# Shaping a minibinder for a cyclic nucleotide-binding domain protein

How can a small protein cover a surface where greasy and polar side chains mingle, shielding the former without stranding the latter? That is the problem at this mostly helical site on a cyclic nucleotide-binding domain-containing protein from Bacillota. Nothing here is measured in a lab: every structure and outcome is computed.

Target sequence: MKVSFLLETALFQGIAPQELETLLPRLRMHKEQFSKGAVIYHAGERIRELGIVVSGRIQIETYDLWGNRSVLDSIGPKTIFAETYACLPDEVMLVTVSASEDSEVYFLDAHAMIKAASTHPALIQNLLTLTAQKNLNLSRRIFHTSAKTIRARLQSYLSFEATRQHSNDFYLPFNRQQLADYLSVDRSALSNELSKMQKEGYLKIHKNHVIFHKK

Starting binder: GKKKKEVKFTITVDYEDGGELKRLEIEVEVEIEVDDDDDDKVKIVLKARAKPNSDFAKNFLKNRISLLLLFSFAKELKFFVGDEEETFKIN

A model of the two together, with the target as the first chain:
């Protein structure tokens, strides 16, 4: 495990390098690589390890009884995933976790991390900060999907991203299908609405690059 | 005996409401108790207070998914929106 990488993650913020070196063996960490499309955790599993993305991209998704897919989140390097289920080993996963790109992941034992927090309270602070931010993202998705029309959902989401990224010129964390899944709209209807909004001067869009104009 | 440690910190979250950027502050106090006789027994009590008092703050703290993420290793969560206290116990 690379200490220098871990020191750049929010999970280990406030922990000195020498302190992290003595802490790491207690966390029972290991690494694993996943090819694009590989499933890391299936819905229905009980798990004990949370993941830290070293490289690549991890996608959180759900499937209904008819196989319809919804994307809940897309996670890049230095961010954690599956921490809630790893800390609740009696709960089954309600989501599937997969690599949307070739990815490398460090895994750590959640119970060991909780024990280590008694002597390293920064771990609790960092974990709670990270999970609160994730809960806010889930709440934002619910908020955006409450709008009645595709345009209203798009305007809500794009306005929020512009505010969050402090820019009207930004990259979406989603491809078109993922965005449609996130907003709970049909992909072709989404593409048509984006085209209309572009013609009307509300935005310019190319792939996942957006220049948003509130007019 | 038992050893106790208390940690206090604030989490800040910026969000949009009605086209305005607003801030949610979550003051957190964590009490960690470790049993000297059994290192596997860790008791965590978490108190969280959101400011400002708003429907968004209340819904954020009451959202079951959000509570599960905050509770992942706590035995008890107390949370406050303004002066209103709600307690949720795990187990």
């Amino acid at each position: 495990m690379k200490v220098s990488f871990l020191l750049e993650t929010a999970l280990f913020q406030g922990i000195a390098p020498q302190e992290l070196e003595t802490l790491l063996p207690r966390l029972r960490m290991h690494k694993e690589q996943f090819s694009k499309g590989a499933v890391i955790y299936h819905a229905g599993e009980r798990i004990r390890e949370l993941g830290i993305v070293v490289s690549g991209r991890i996608q959180i998704e759900t499937y209904d009884l008819w196989g319809n897919r919804s994307v809940l989140d897309s996670i890049g390097p230095k961010t954690i995933f599956a921490e809630t289920y790893a800390c609740l080993p009696d709960e089954v996963m309600l989501v599937t976790v997969s690599a949307s790109e070739d990815s490398e992941v460090y895994f750590l034992d959640a119970h060991a991390m909780i024990k280590a927090a008694s002597t390293h309270p920064a771990l609790i602070q960092n974990l709670l900060t990270l999970t609160a931010q994730k809960n806010l993202n889930l709440s934002r998705r619910i908020f955006h999907t409450s709008a009645k029309t595709i345009r209203a959902r798009l305007q809500s989401y794009l306005s929020f991203e512009a505010t969050r990224q402090h820019s009207n010129d930004f990259y979406l964390p989603f491809n078109r299908q993922q965005l449609a899944d996130y907003l709970s709209v049909d992909r072709s209807a989404l593409s048509n609405e984006l085209s209309k909004m572009q013609k009307e001067g509300y935005l310019k869009i190319h792939k996942n690059h957006v220049i948003f104009h509130k007019k | 005996g038992k050893k106790k440690k208390e940690v206090k910190f604030t989490i800040t979250v910026d969000y949009e409401d009605g086209g305005e950027l607003k801030r949610l502050e979550i003051e957190v106090e964590v009490e960690i108790e470790v049993d000297d006789d059994d290192d596997d027994k860790v008791k965590i009590v978490l108190k969280a207070r959101a400011k400002p008092n708003s429907d968004f703050a209340k819904n954020f703290l009451k959202n079951r998914i959000s509570l599960l993420l905050l509770f992942s290793f706590a035995k008890e969560l107390k949370f406050f929106v303004g002066d209103e206290e709600e307690t949720f116990k795990i187990n």

All mutations are in the 91-residue binder. Each variant is compared with the parent sequence, the best design up to that point.

## R64Y

True or false: R64Y would favor binding over the starting design?

Prediction: True. The starting design has no reliable placement on the target. In the variant, Y64 in the binder's helix lies against target T131, A132 and N135. It hydrogen-bonds to the backbone of target L128 and, through its own backbone, to N135. A rigid ring with a polar tip plausibly suits this partly polar patch better than a flexible, charged arginine. Y64 is carried forward.

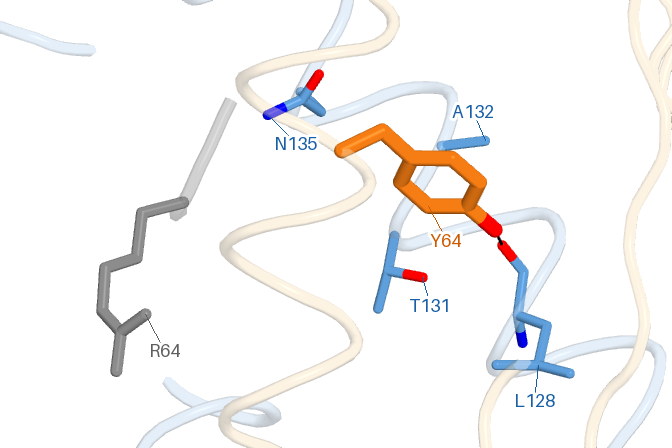
R64Y near target L128, T131, A132 and N135, with the old binder overlaid on the new pose (old side chain gray, new orange, target residues blue). Each close-up shows one of several predicted models, with close polar atoms joined by dashes; some don't hold up in repeat predictions, and the text doesn't count them.

## D14E/V30I/F71Y

How would you characterise the effect of D14E/V30I/F71Y?

Prediction: Unfavourable; binding suffers, and the placement becomes uncertain. In the parent, D14 makes a backbone hydrogen bond to target R140, V30 grazes target I124 and L128, and loop residue F71 rests on target T84, C87 and L128. An added hydroxyl may sit poorly there, but all three side chains grow, and their effects cannot be separated.

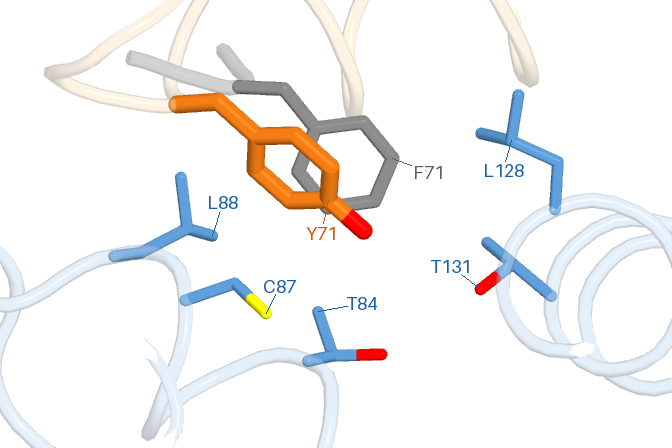
F71Y near target T84, C87, L88 and L128.

## Y15N/V34I/Y64R

What is your best estimate: does Y15N/V34I/Y64R strengthen, weaken or preserve binding?

Prediction: It weakens binding greatly, leaving no dependable pose. Parent Y15 only brushes target L136 and R140, while V34 meets target S118. Restoring arginine removes the Y64 ring and its hydrogen bond to target L128. That is the likeliest cause, since the reverse mutation helps on its own.

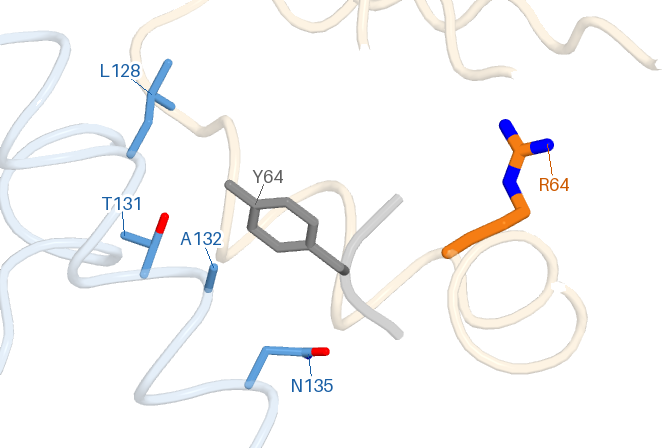
Y64R overlaid on the parent's pose, near target L128, T131, A132 and N135.

## I32L/V34Y/Y64K

What outcome do you expect from I32L/V34Y/Y64K?

Prediction: Binding is likely much impaired, and the pose is unresolved. Lysine, like arginine, puts a flexible cation in place of the ring at position 64. Reshaping I32 against target P121 and enlarging V34 against target S118, both on the binder's second strand, may add to the loss.

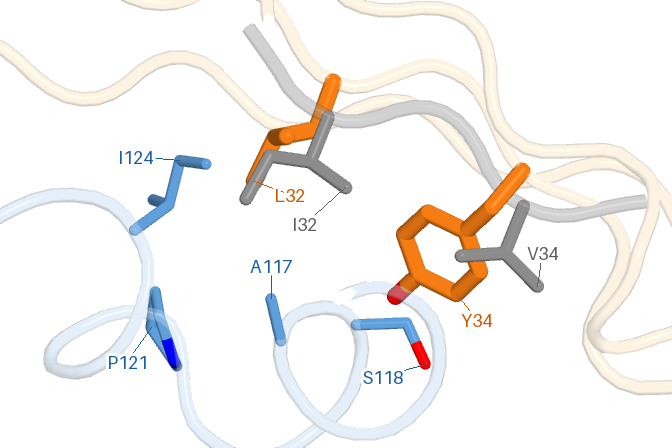
I32L/V34Y overlaid on the parent's pose, near target A117, S118, P121 and I124.

## F56W

What is the binding outcome of F56W?

Prediction: No meaningful shift. Helix residue F56 touches target L136, S139, R140 and F143. Tryptophan keeps only L136, and binder L21 loses target T163, which suggests these outlying contacts are dispensable here. The parent sequence keeps F56.

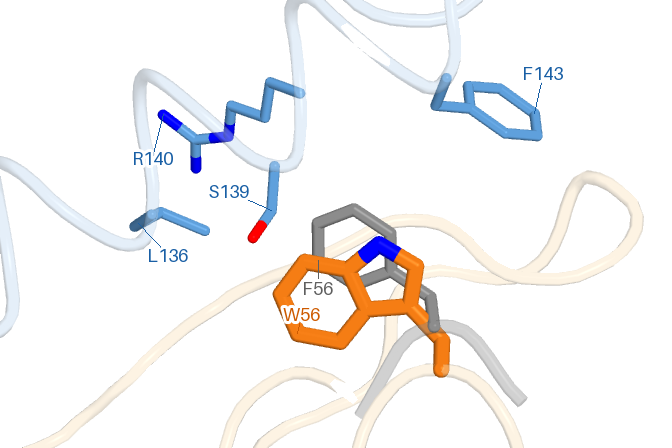
F56W near target L136, S139, R140 and F143.

## F9A/D14L/L68A

True or false: F9A/D14L/L68A would favor binding?

Prediction: False; it would strongly disfavor binding, and no clear pose emerges. F9, on the binder's first strand, covers target Q125 and L128, and L68 skims L128 too. Two alanines probably leave that leucine poorly covered. D14's bond to target R140 uses its backbone, so the role of D14L is unclear.

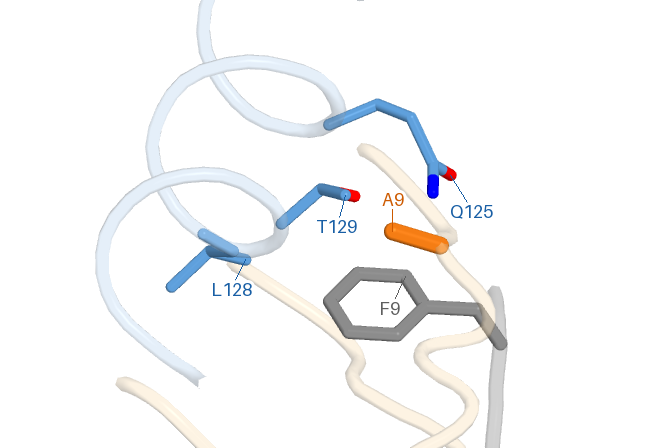
F9A near target Q125, L128 and T129.

## E16D/F60M/F73Q

How would you characterise the effect of E16D/F60M/F73Q?

Prediction: Unfavourable; binding declines, with no settled placement. Parent E16 makes slight contact with target T163, F60 lies over target A132, N135 and L136, and F73 sits against target I114 and L127. Polar glutamine seems a poor partner for that greasy pair, although no mutation is isolated.

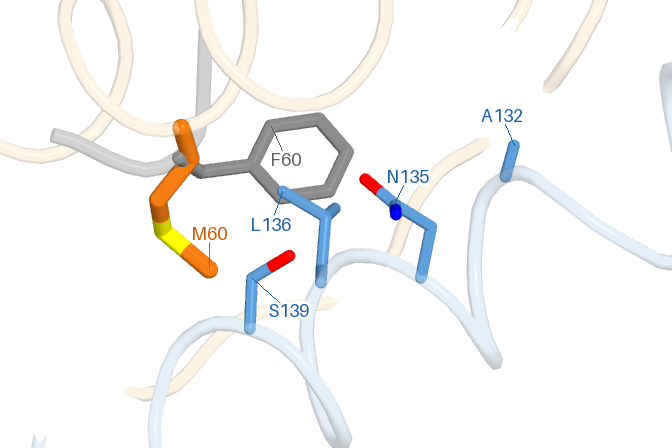
F60M near target A132, N135, L136 and S139.

## L21F/S72D

By your estimate, does L21F/S72D strengthen, weaken or preserve binding?

Prediction: It strengthens binding. F21 retains the leucine's contact with target T163. Loop residue 72 trades a hydrogen bond to the backbone of target C87 for contact with P89. Meanwhile, binder F73 reaches target C87 and Y64 gains a hydrogen bond to target T131, so the loop and helix may be better seated. Both mutations join the parent sequence.

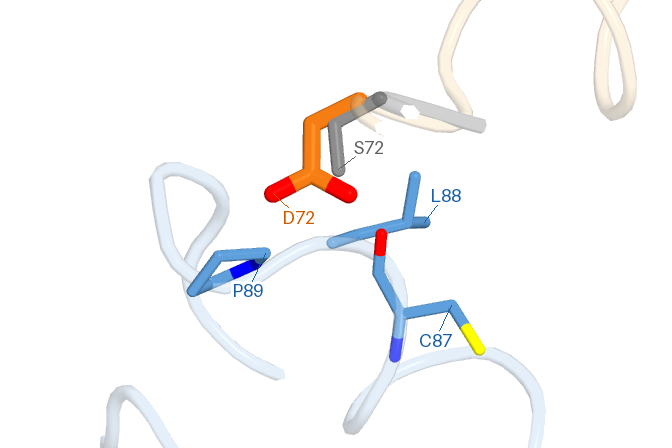
S72D near target C87, L88 and P89.

## E16I/V42Q/I44L

What outcome do you expect from E16I/V42Q/I44L?

Prediction: Binding is likely much impaired, despite new contacts. I16 adds target F160 to T163. On the third strand, Q42 touches target I114 and hydrogen-bonds to its backbone, where valine had no lasting contact, and L44 settles against target I124. Binder L46 gains target L128, but I11, I32 and F56 lose target L128, S118 and S139, respectively. These exchanges do not readily explain so large a drop.

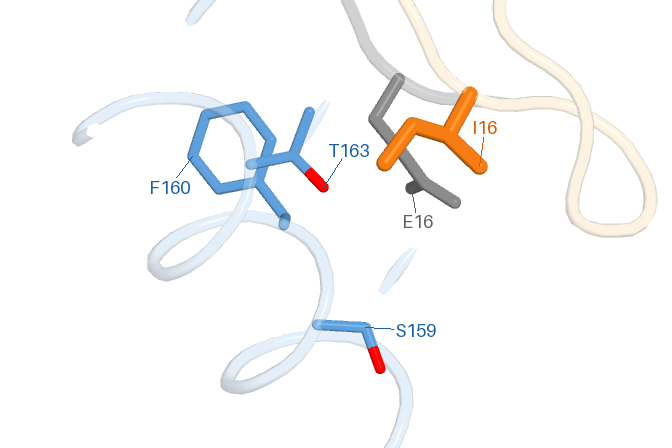
E16I near target S159, F160 and T163.

## E16Y/F21L/L70I

What is the binding outcome of E16Y/F21L/L70I?

Prediction: A large reduction. Binder positions 16 and 21 both let go of target T163. Nearby, D14 loses its backbone bond to target R140, and F56 leaves target S139 and R140. This end of the interface appears to loosen, outweighing gains elsewhere, such as I70 reaching target T84 as well as L88.

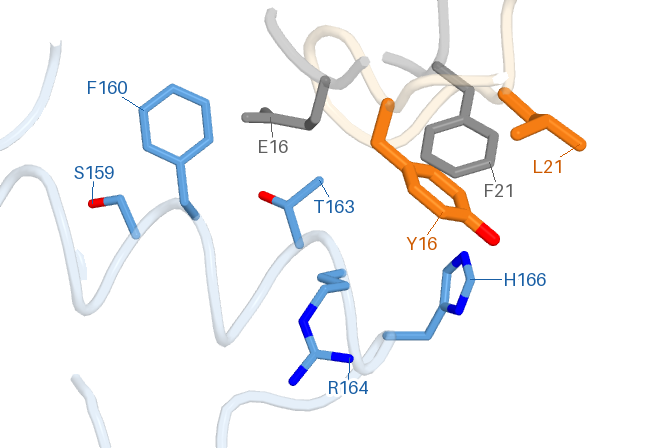
E16Y/F21L near target F160, T163 and R164.

## V13L/V42Q

True or false: V13L/V42Q would favor binding?

Prediction: False; it would disfavor binding. The longer L13 extends from target L136 to A132 and Q133, while Q42 only grazes target I114 and S118. Despite added nonpolar contacts, D14 loses its bond to target R140, and F56 again leaves target S139 and R140. L13 may crowd binder F60, which also lies over A132 and L136.

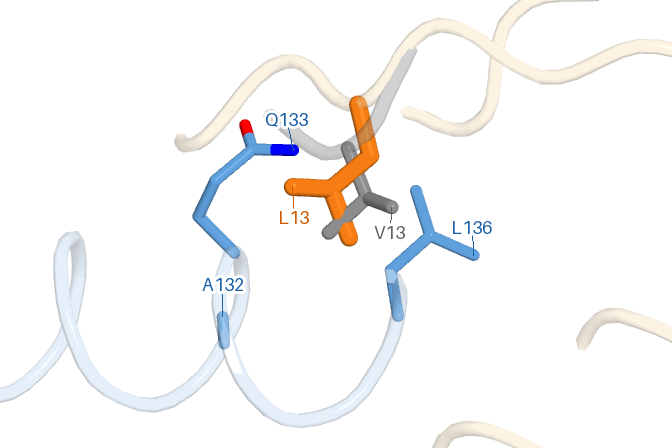
V13L near target A132, Q133 and L136.

## V13L/V42Q/F60L

How would you characterise the effect of V13L/V42Q/F60L?

Prediction: Favourable; binding improves. L13 again spans target A132, Q133 and L136, while L60 withdraws from A132 but keeps N135 and L136. Q42 hydrogen-bonds to the backbone of target I114. Only F60L separates this variant from the previous one, so it makes the difference in this background, perhaps by making room for L13. All three mutations are carried forward.

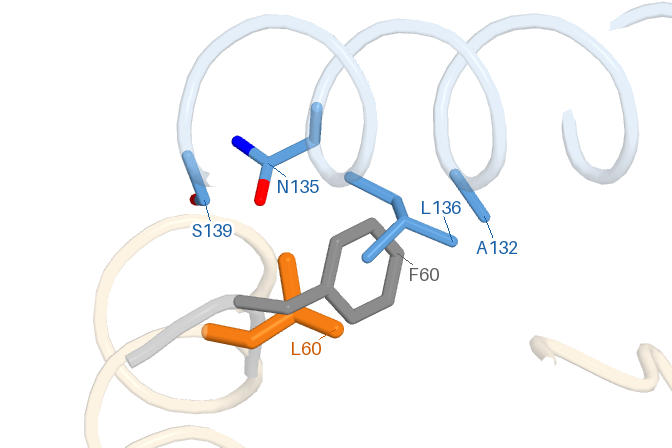
F60L near target A132, N135, L136 and S139.

## L67F/F71N

By your estimate, does L67F/F71N strengthen, weaken or preserve binding?

Prediction: It weakens binding sharply, and the pose is no longer trustworthy. Parent L67 meets target T84, and F71 covers target C87 and L88. A ring at 67 may be too bulky, while small, polar asparagine cannot replace the nonpolar surface of F71. Either could be responsible.

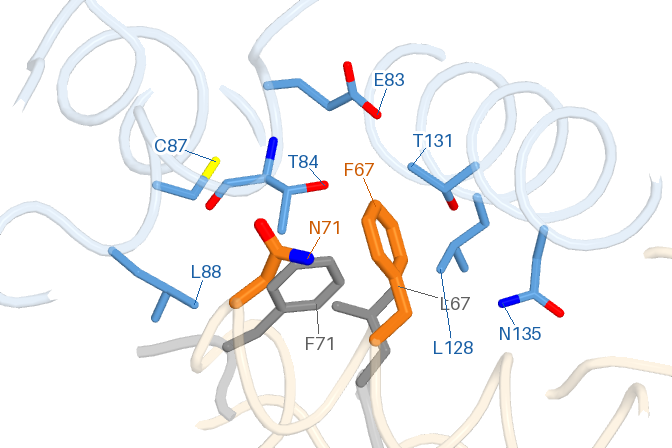
L67F/F71N near target T84, C87, L88 and T131.

## V7A/F9H/I11L

What outcome do you expect from V7A/F9H/I11L?

Prediction: Binding is likely much impaired, with no convincing placement. These residues line one face of the binder's first strand: V7 meets target P121, F9 meets Q125 and L128, and I11 meets T129 and A132. Shrinking the first, making the second more polar and rebranching the third probably spoils the row's fit.

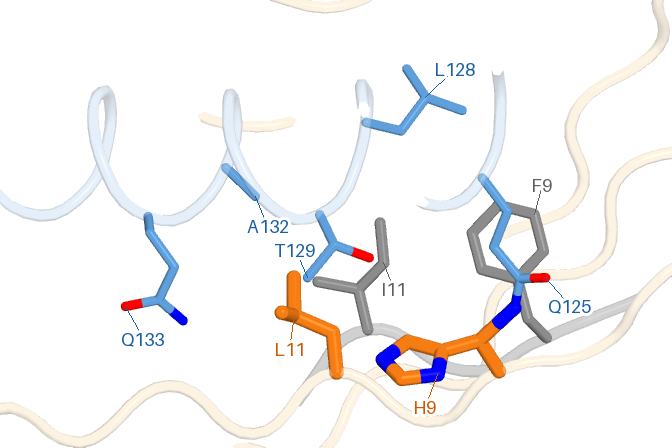
F9H/I11L near target Q125, L128, T129 and A132.

## L70S/E86K

What is the binding outcome of L70S/E86K?

Prediction: An improvement. S70 sits against target L88, which leucine only brushed. Position 86 has no persistent target contact with either charge. Binder Q42 adds hydrogen bonds to target S118 and the backbone of K115. The smaller serine may allow closer seating, but the contacts cannot assign credit. Both mutations are kept.

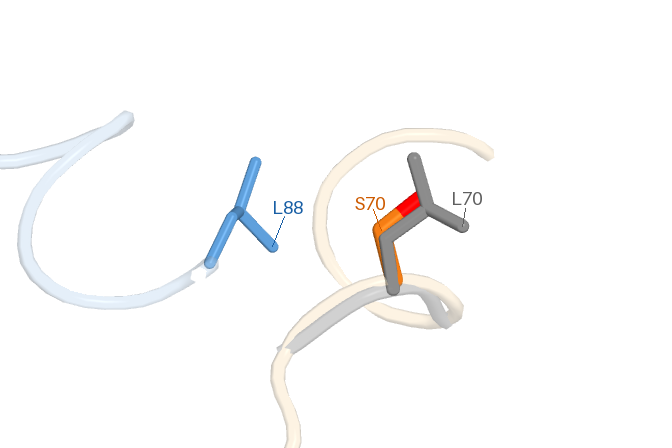
L70S beside target L88.

## The resulting design

The best design overall carries V13L/L21F/V42Q/F60L/R64Y/L70S/S72D/E86K. It has a confidently modelled interface and is predicted to bind far better than the start.

Final binder: GKKKKEVKFTITLDYEDGGEFKRLEIEVEVEIEVDDDDDDKQKIVLKARAKPNSDFAKNLLKNYISLLLSFDFAKELKFFVGDEEKTFKIN

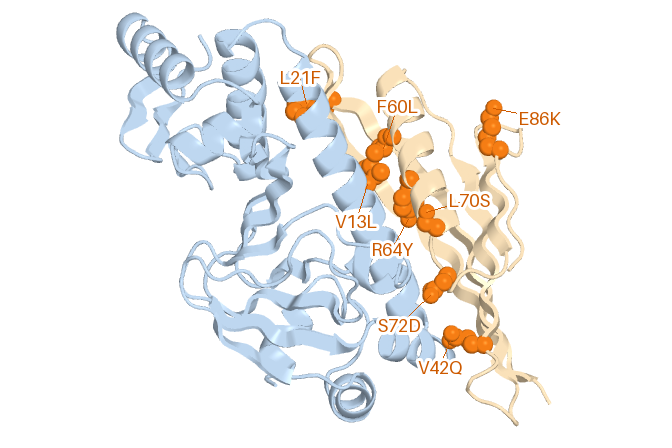
The final complex, with the target pale blue, the binder pale orange and side chains that differ from the start as orange spheres.

## What this target wants

The predictions favor nonpolar coverage of the target helix around L128, A132 and L136, supplied by binder V7, F9, I11 and L13 on one strand and F56 and L60 on the helix. Tyrosine at 64 has the clearest support, combining ring contact with a hydrogen bond to the target backbone. Leucine at 13 fares better alongside leucine than phenylalanine at 60, while 56 tolerates either phenylalanine or tryptophan.

On the flank, the models favor keeping binder F71 against target C87 and L88, and F73 against target I114, I124 and L127. Polar groups suit the rim: binder Q42 hydrogen-bonds around target I114, K115 and S118, and D40 forms a salt bridge with K115.

The predictions discourage arginine or lysine at binder position 64, smaller or more polar replacements for F9, F71 and F73, and hydrophobic replacements for E16. Most of these warnings come from combined mutations and remain tentative. Extra contacts alone do not ensure better predicted binding, because neighbouring side chains must also fit together.